# Nanobody interface with a bacterial DUF1902 domain-containing protein

The starting design was a 119-residue nanobody (VHH) modelled against a bacterial DUF1902 domain-containing protein. All structures, and every gain, loss or tie described here, were computed rather than measured.

Target: MRTLKVQALWDGEAGVWVAESDDVPGLATEAATLEELLAKLAVMVPELLEENGVALELPVELRLEATRPLVFS

Starting binder: QVQLVESGGGLVQAGGSLRLSCAASGSISSDNTMGWYRQAPGKQRELVATITSRGSTDYADSVKGRFTISRDNAKNTVYLQMNSLKPEDTAVYYCRHREFQGEELLSYWGQGTQVTVSS

Here is the predicted structure of the unmutated complex.
């Protein structure tokens, strides 16, 4: 099974998760929630890989790794 | 409906520079991604650079350090500054615009602008 790694980085000033990936060239997108981000990635990642001429053998999975600072009050 | 017009291509000697522009018009979502692809004759189209409406960028390895993508959101225009040009950069450069309409990803392409780098 081929795993595609995508990192979600929190941009606190913009209030969004910013997606980036070394496995998916040209991936640049963001969303306010991780659920929304994953929905965008599910559409964008296959399209980008096809456009980049990447031959994928199914099954393929997407690994979304998200990091956000914890705030303790 | 989005229309894209590229400009700034031309003939340049190796080591030179060019700046491409792509102006977007029509019904444009504020949450969009624009970028540049290129295609040499007889070859597959390849990614060059992308930029989101918020300014996040990504580059193909072959152009990192030489090309810079930027945008002017007030004009809905994206730019590609190409420095240290090489003969292998010769291609038709296409502007691309992507935006979500609900859950549907819409994608638009420009007509292309020729960049030719002579040795």
């Amino acid at each position: 099974m081929r795993t595609l790694k995508v990192q979600a980085l929190w941009d606190g000033e913009a209030g969004v998760w910013v997606a980036e990936s070394d496995d998916v060239p040209g991936l640049a997108t963001e969303a306010a929630t991780l659920e929304e981000l994953l929905a965008k990635l599910a559409v964008m990642v296959p399209e980008l890989l096809e456009e980049n001429g990447v031959a994928l053998e199914l099954p393929v999975e997407l690994r979304l790794e998200a990091t956000r600072p914890l705030v303790f009050s | 409906q989005v229309q894209l017009v590229e400009s700034g291509g031309g003939l340049v000697q190796a080591g030179g520079s060019l700046r491409l522009s792509c102006a977007a018009s029509g019904s444009i979502s504020s949450d969009n991604t624009m970028g540049w692809y290129r295609q040499a004759p007889g070859k597959q189209r390849e990614l060059v650079a992308t930029i989101t409406s918020r300014g996040s960028t990504d580059y193909a390895d072959s152009v990192k350090g030489r090309f810079t993508i930027s945008r002017d959101n007030a004009k809905n225009t994206v730019y590609l500054q190409m420095n240290s040009l090489k003969p292998e950069d010769t291609a038709v450069y296409y502007c691309r615009h992507r935006e979500f309409q609900g859950e549907e990803l819409l994608s638009y392409w420009g007509q292309g602008t020729q960049v030719t780098v002579s040795s």

Numbering is sequential along each chain, not by an antibody scheme. The binder's CDR2, with T33 and L47, lay along the target's P25–E30 loop, where T33, T50 and D58 hydrogen-bonded to the backbone. CDR3 covered a helical face: F100 and L105 rested against target V43 and M44, while R96 and R98 formed salt bridges in the acidic E47/E51 patch. Binder D31 paired with target K40 but also sat near the like-charged E30.

Each variant was compared with its parent, the best design up to that point.

## 1. S53Y+R54Y+D58N

S53Y+R54Y+D58N was predicted to benefit binding and became the parent. In CDR2, Y53 and Y54 made backbone hydrogen bonds to target E30, and Y54 reached beyond the old arginine's contact to A14 and V16. N58 bonded to the target backbone at L27 instead of G26. Added nonpolar contact and a neutral amide may both have helped, but their contributions were not separated here.

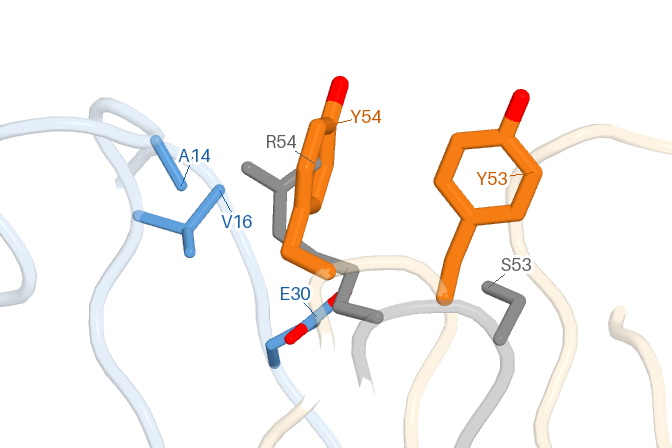
R54Y and S53Y near target A14, V16 and E30, with old side chains gray, new ones orange and target residues blue. In every panel, a dashed line is a polar contact in that particular model; only those that persist from model to model count as bonds in the text.

## 2. T52S

With T52S, the complex was expected to form far more readily, and the mutation was kept. Serine retained the hydrogen bond to target E30 and the contact with A28, giving up packing against T29 and E30. Binder L47, T50 and N58 regained contacts at P25 and G26, suggesting that removing a methyl group let CDR2 settle against the loop.

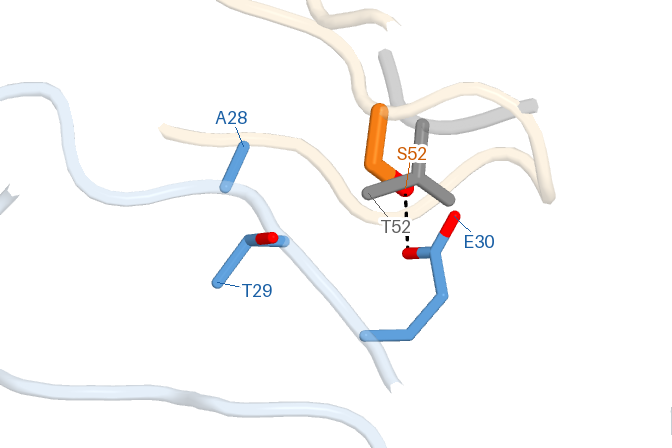
T52S beside target A28, T29 and E30.

## 3. F100Y

F100Y was modelled as a looser binder than the parent. The CDR3 ring still met target K40 and V43 but exchanged M44 for A39, and binder L105 lost V43. The added hydroxyl may have shifted the ring off its nonpolar seat.

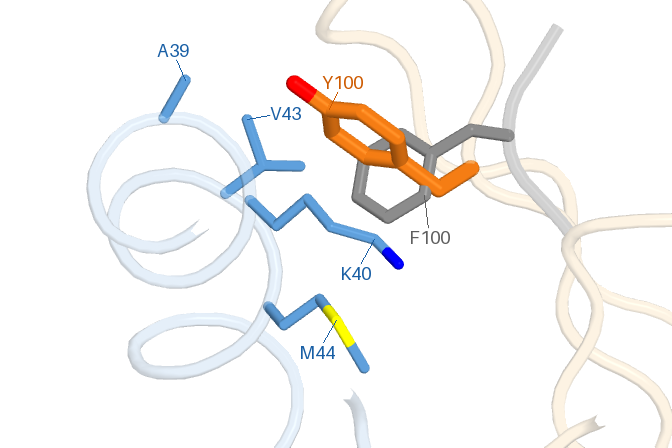
F100Y with target A39, K40, V43 and M44.

## 4. Y54D

In the Y54D variant, the predicted hold on the target was much weaker. Tyrosine had covered target A14, V16 and E30, whereas aspartate found no stable partner and the binder docked differently. A short carboxylate probably suits neither the nonpolar surface nor the neighboring glutamate.

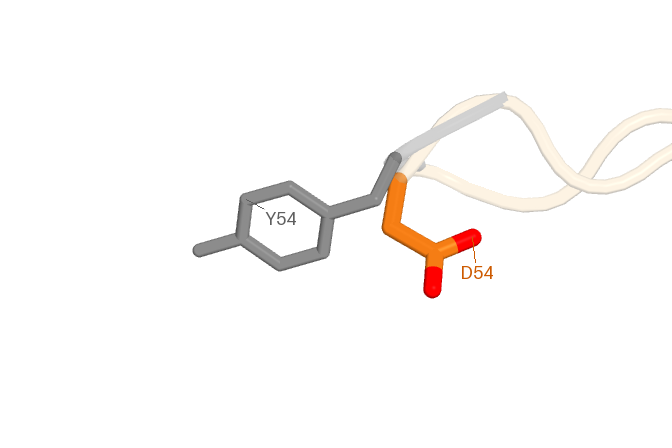
Y54D, with the old binder laid onto the new pose and no target residue close enough to draw.

## 5. N58D

N58D, a return to the starting residue, was predicted to be highly detrimental. Asparagine had hydrogen-bonded to the backbone of target G26 and L27; with aspartate, no reliable binding mode emerged. The amide can donate hydrogen bonds as well as accept them, which may explain the preference. The starting design did dock with D58, so the severity seems to depend on the surrounding CDR2.

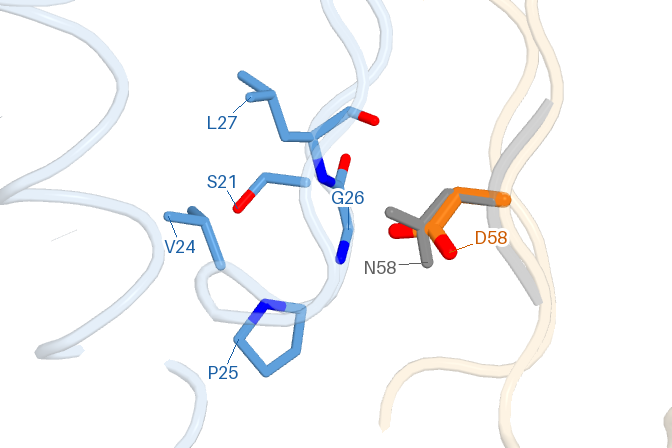
N58D laid onto the parent's pose, near target S21, V24, P25, G26 and L27.

## 6. L105D

With L105D, the complex was expected to form far less readily. The CDR3 leucine had lain against target V43 and M44. Aspartate kept only V43 and brought a negative charge close to E47, probably combining lost hydrophobic contact with repulsion.

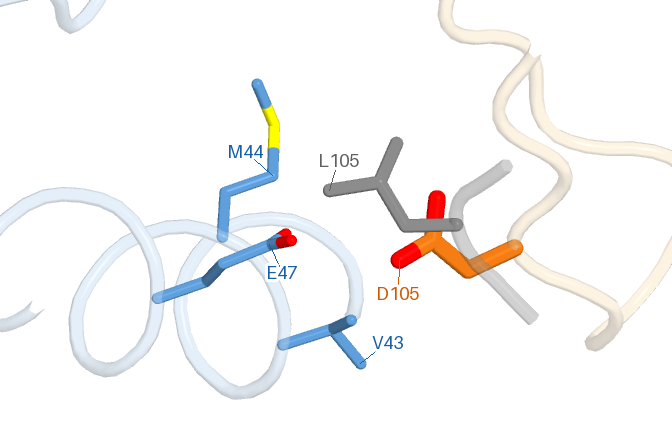
L105D next to target V43, M44 and E47.

## 7. S52N

S52N came out much looser than the parent in the prediction. Asparagine still touched target A28 and hydrogen-bonded to E30, but binder Y53 and Y54 lost their backbone bonds to E30, and D31 moved near that residue's charge. As with threonine, a side chain larger than serine appeared to fit poorly.

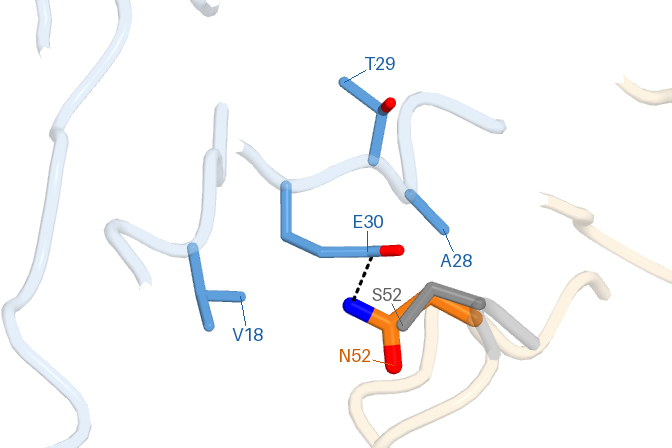
S52N among target V18, A28, T29 and E30.

## 8. R98S

In the R98S variant, the computed hold was about unchanged, and the parent was retained. This CDR3 arginine had formed a salt bridge with target E47, while serine made no lasting contact. The bridge apparently contributed little net benefit.

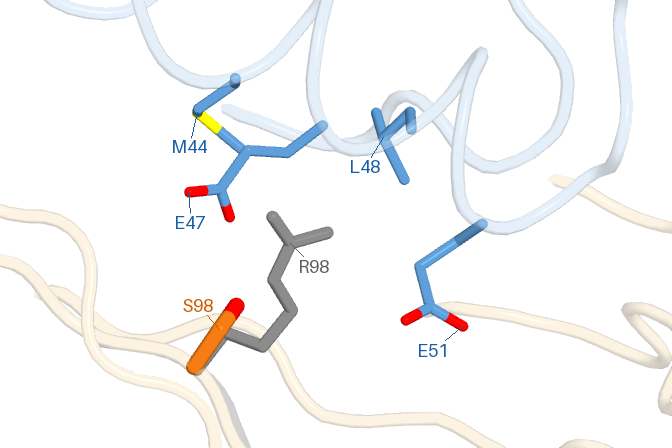
R98S facing target M44, E47, L48 and E51.

## 9. R98L

R98L was predicted to favor binding and was carried forward. Leucine only grazed target E47 and L48, but the binder's other contacts rearranged: R96 took up the E47 salt bridge, framework R45 paired with E51, and Y37 moved its hydrogen bond from E51 to N52. Since serine had brought no gain, removing the arginine alone seems insufficient; a nonpolar replacement may have supported this arrangement.

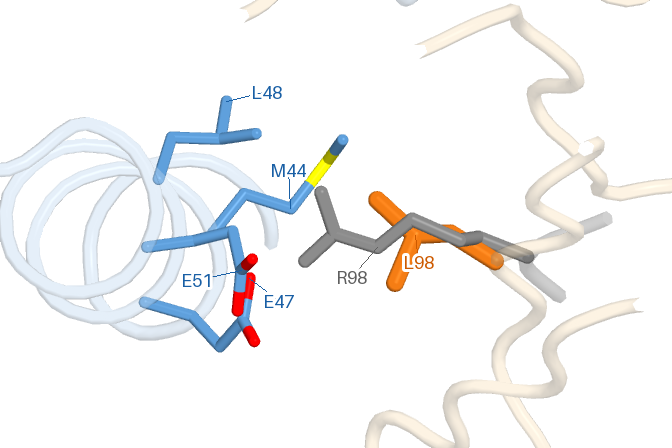
R98L facing target M44, E47, L48 and E51.

## 10. R96S

With R96S, the complex was expected to form much less readily. Arginine, at the base of CDR3, had bridged to target E47 and leaned against E51. The serine variant could not be placed with confidence. Both charge and bulk were removed, so either could have mattered.

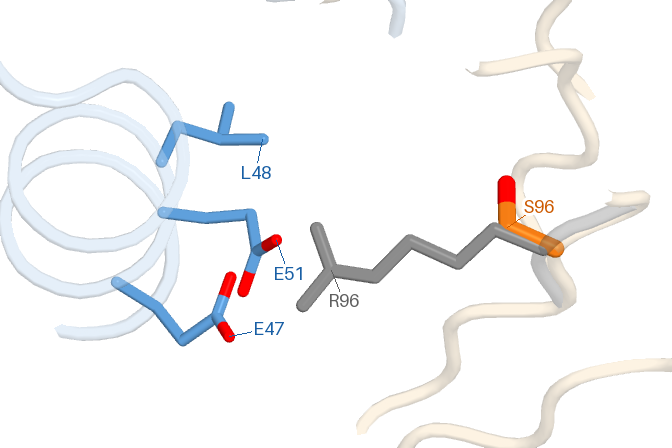
R96S laid onto the parent's pose, near target E47, L48 and E51.

## 11. D31E+I51F+L98N

D31E+I51F+L98N was modelled as far looser than the parent. Previously, D31 in CDR1 had paired with target K40, I51 in CDR2 had brushed A28, and L98 had lightly met E47 and L48. The variant had no dependable docked structure, and the loss could not be assigned to any one mutation.

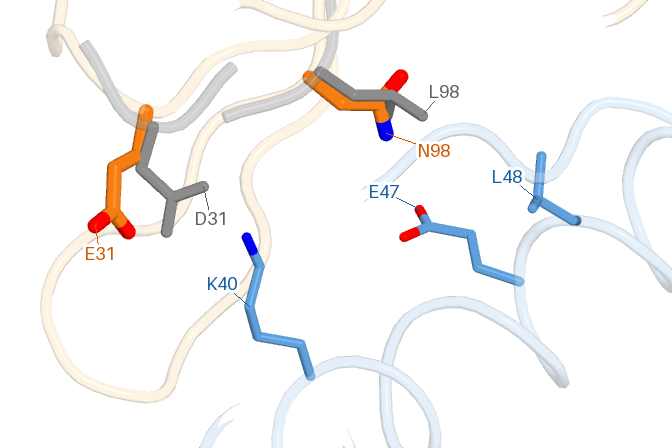
D31E and L98N with target K40, E47 and L48.

## 12. R96Y

In the R96Y variant, the predicted hold was roughly the same, so arginine stayed. Tyrosine gave up the salt bridge to target E47 but lay against L48 and E51, while binder L98 closed onto L48. Positive charge therefore looked dispensable here if a large side chain supplied packing instead.

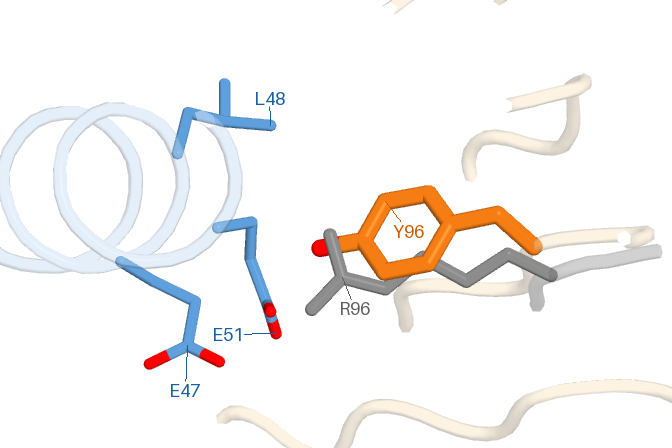
R96Y beside target E47, L48 and E51.

## 13. L105I

L105I was predicted to be detrimental to binding. Isoleucine preserved contact with target V43 and M44 but no longer reached E47, which leucine touched in this parent. With hydrophobicity conserved, branching closer to the backbone was the likely drawback.

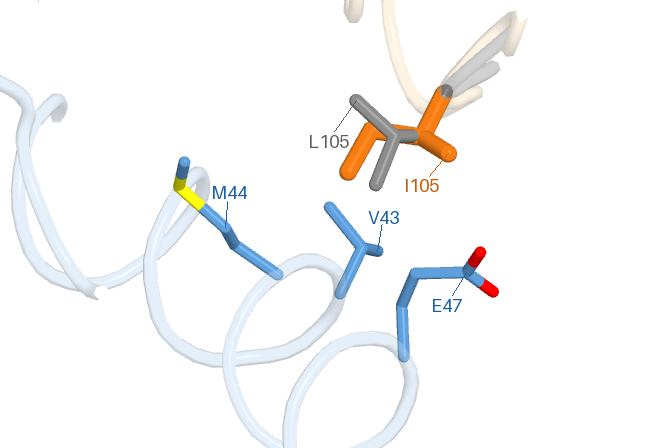
L105I against target V43, M44 and E47.

## 14. I51V+F100L+L105D

With I51V+F100L+L105D, the complex was expected to form far less readily. V51 remained marginal at target A28, and L100 touched K40, V43 and M44 as phenylalanine had. D105 again lost M44 and sat near the charge of E47. Its earlier showing alone makes L105D a plausible cause and leaves the other two mutations unresolved.

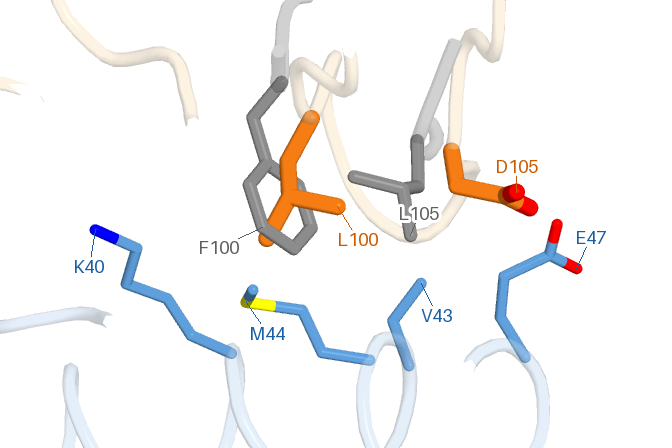
F100L and L105D with target K40, V43, M44 and E47.

## 15. R96G

R96G was computed to bind much more loosely than the parent. Glycine lost the arginine's contacts with target E47 and E51, and binder Y37 no longer rested against E51. Together with the serine and tyrosine variants, this suggested that the site needs filling, though glycine may also have loosened the backbone.

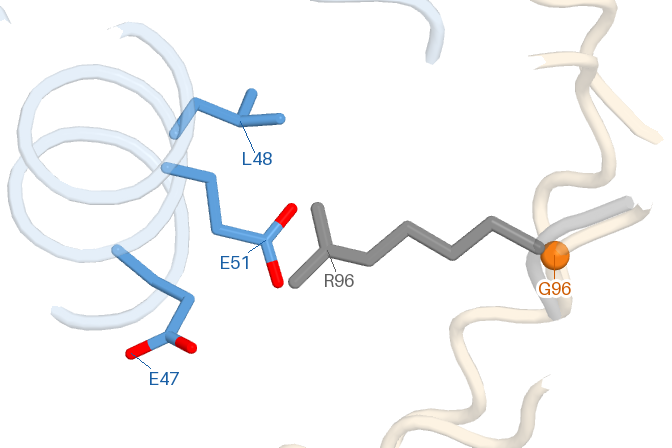
R96G near target E47, L48 and E51.

## 16. T50D+Y54M+S56R

In the T50D+Y54M+S56R variant, the modelled hold was weaker. Within CDR2, D50 still touched target G26 but lost threonine's hydrogen bond to its backbone. M54 met V16 and E30 without tyrosine's A14 contact or backbone bond, and R56 reached V18, which serine had only skimmed. Binder L47 also left P25 and G26, and R45 lost E51. No single mutation could be blamed.

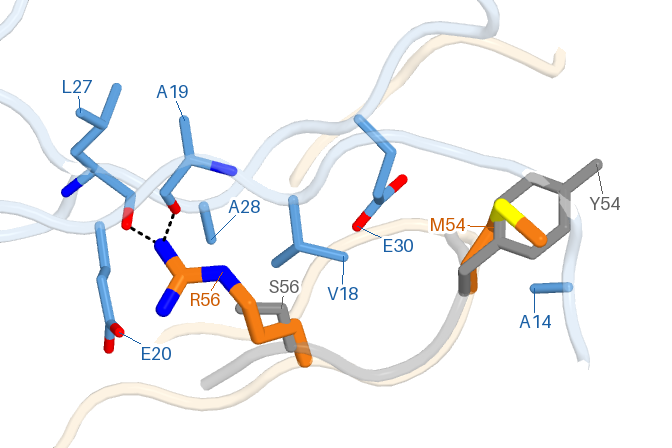
S56R and Y54M with target A14, V18, A19, E20, L27, A28 and E30.

## What the target wants from a binder

The best design was variant 9, carrying T52S+S53Y+R54Y+D58N+R98L. It was predicted to bind far better than the start, with a confidently modelled interface.

Final binder: QVQLVESGGGLVQAGGSLRLSCAASGSISSDNTMGWYRQAPGKQRELVATISYYGSTNYADSVKGRFTISRDNAKNTVYLQMNSLKPEDTAVYYCRHLEFQGEELLSYWGQGTQVTVSS

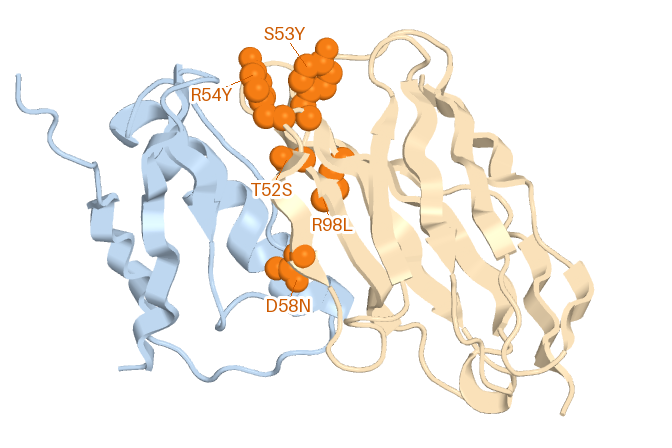
The final complex, with the target pale blue, the binder pale orange and side chains that differ from the start as orange spheres.

Along the target's P25–E30 loop, the predictions favor a close fit with uncharged hydrogen-bonding groups: a small serine at binder position 52 and an asparagine at 58 for the G26/L27 backbone. Tyrosine at 54 suited the surface around A14 and E30. Binder T33 and T50 added bonds to the target backbone, though neither was varied alone.

On the helical face, the predictions favor binder F100 and L105 over target V43 and M44, leucine at 98, and a large residue at 96, either arginine or tyrosine. Binder D31, Y37 and R45 completed the interface at target K40, N52 and E51.

The predictions argue against aspartate at binder positions 54, 58 or 105, threonine or asparagine at 52, and serine or glycine at 96. Even the conservative F100Y and L105I were expected to weaken binding, so shape appears to matter on the nonpolar patch as well as hydrophobicity.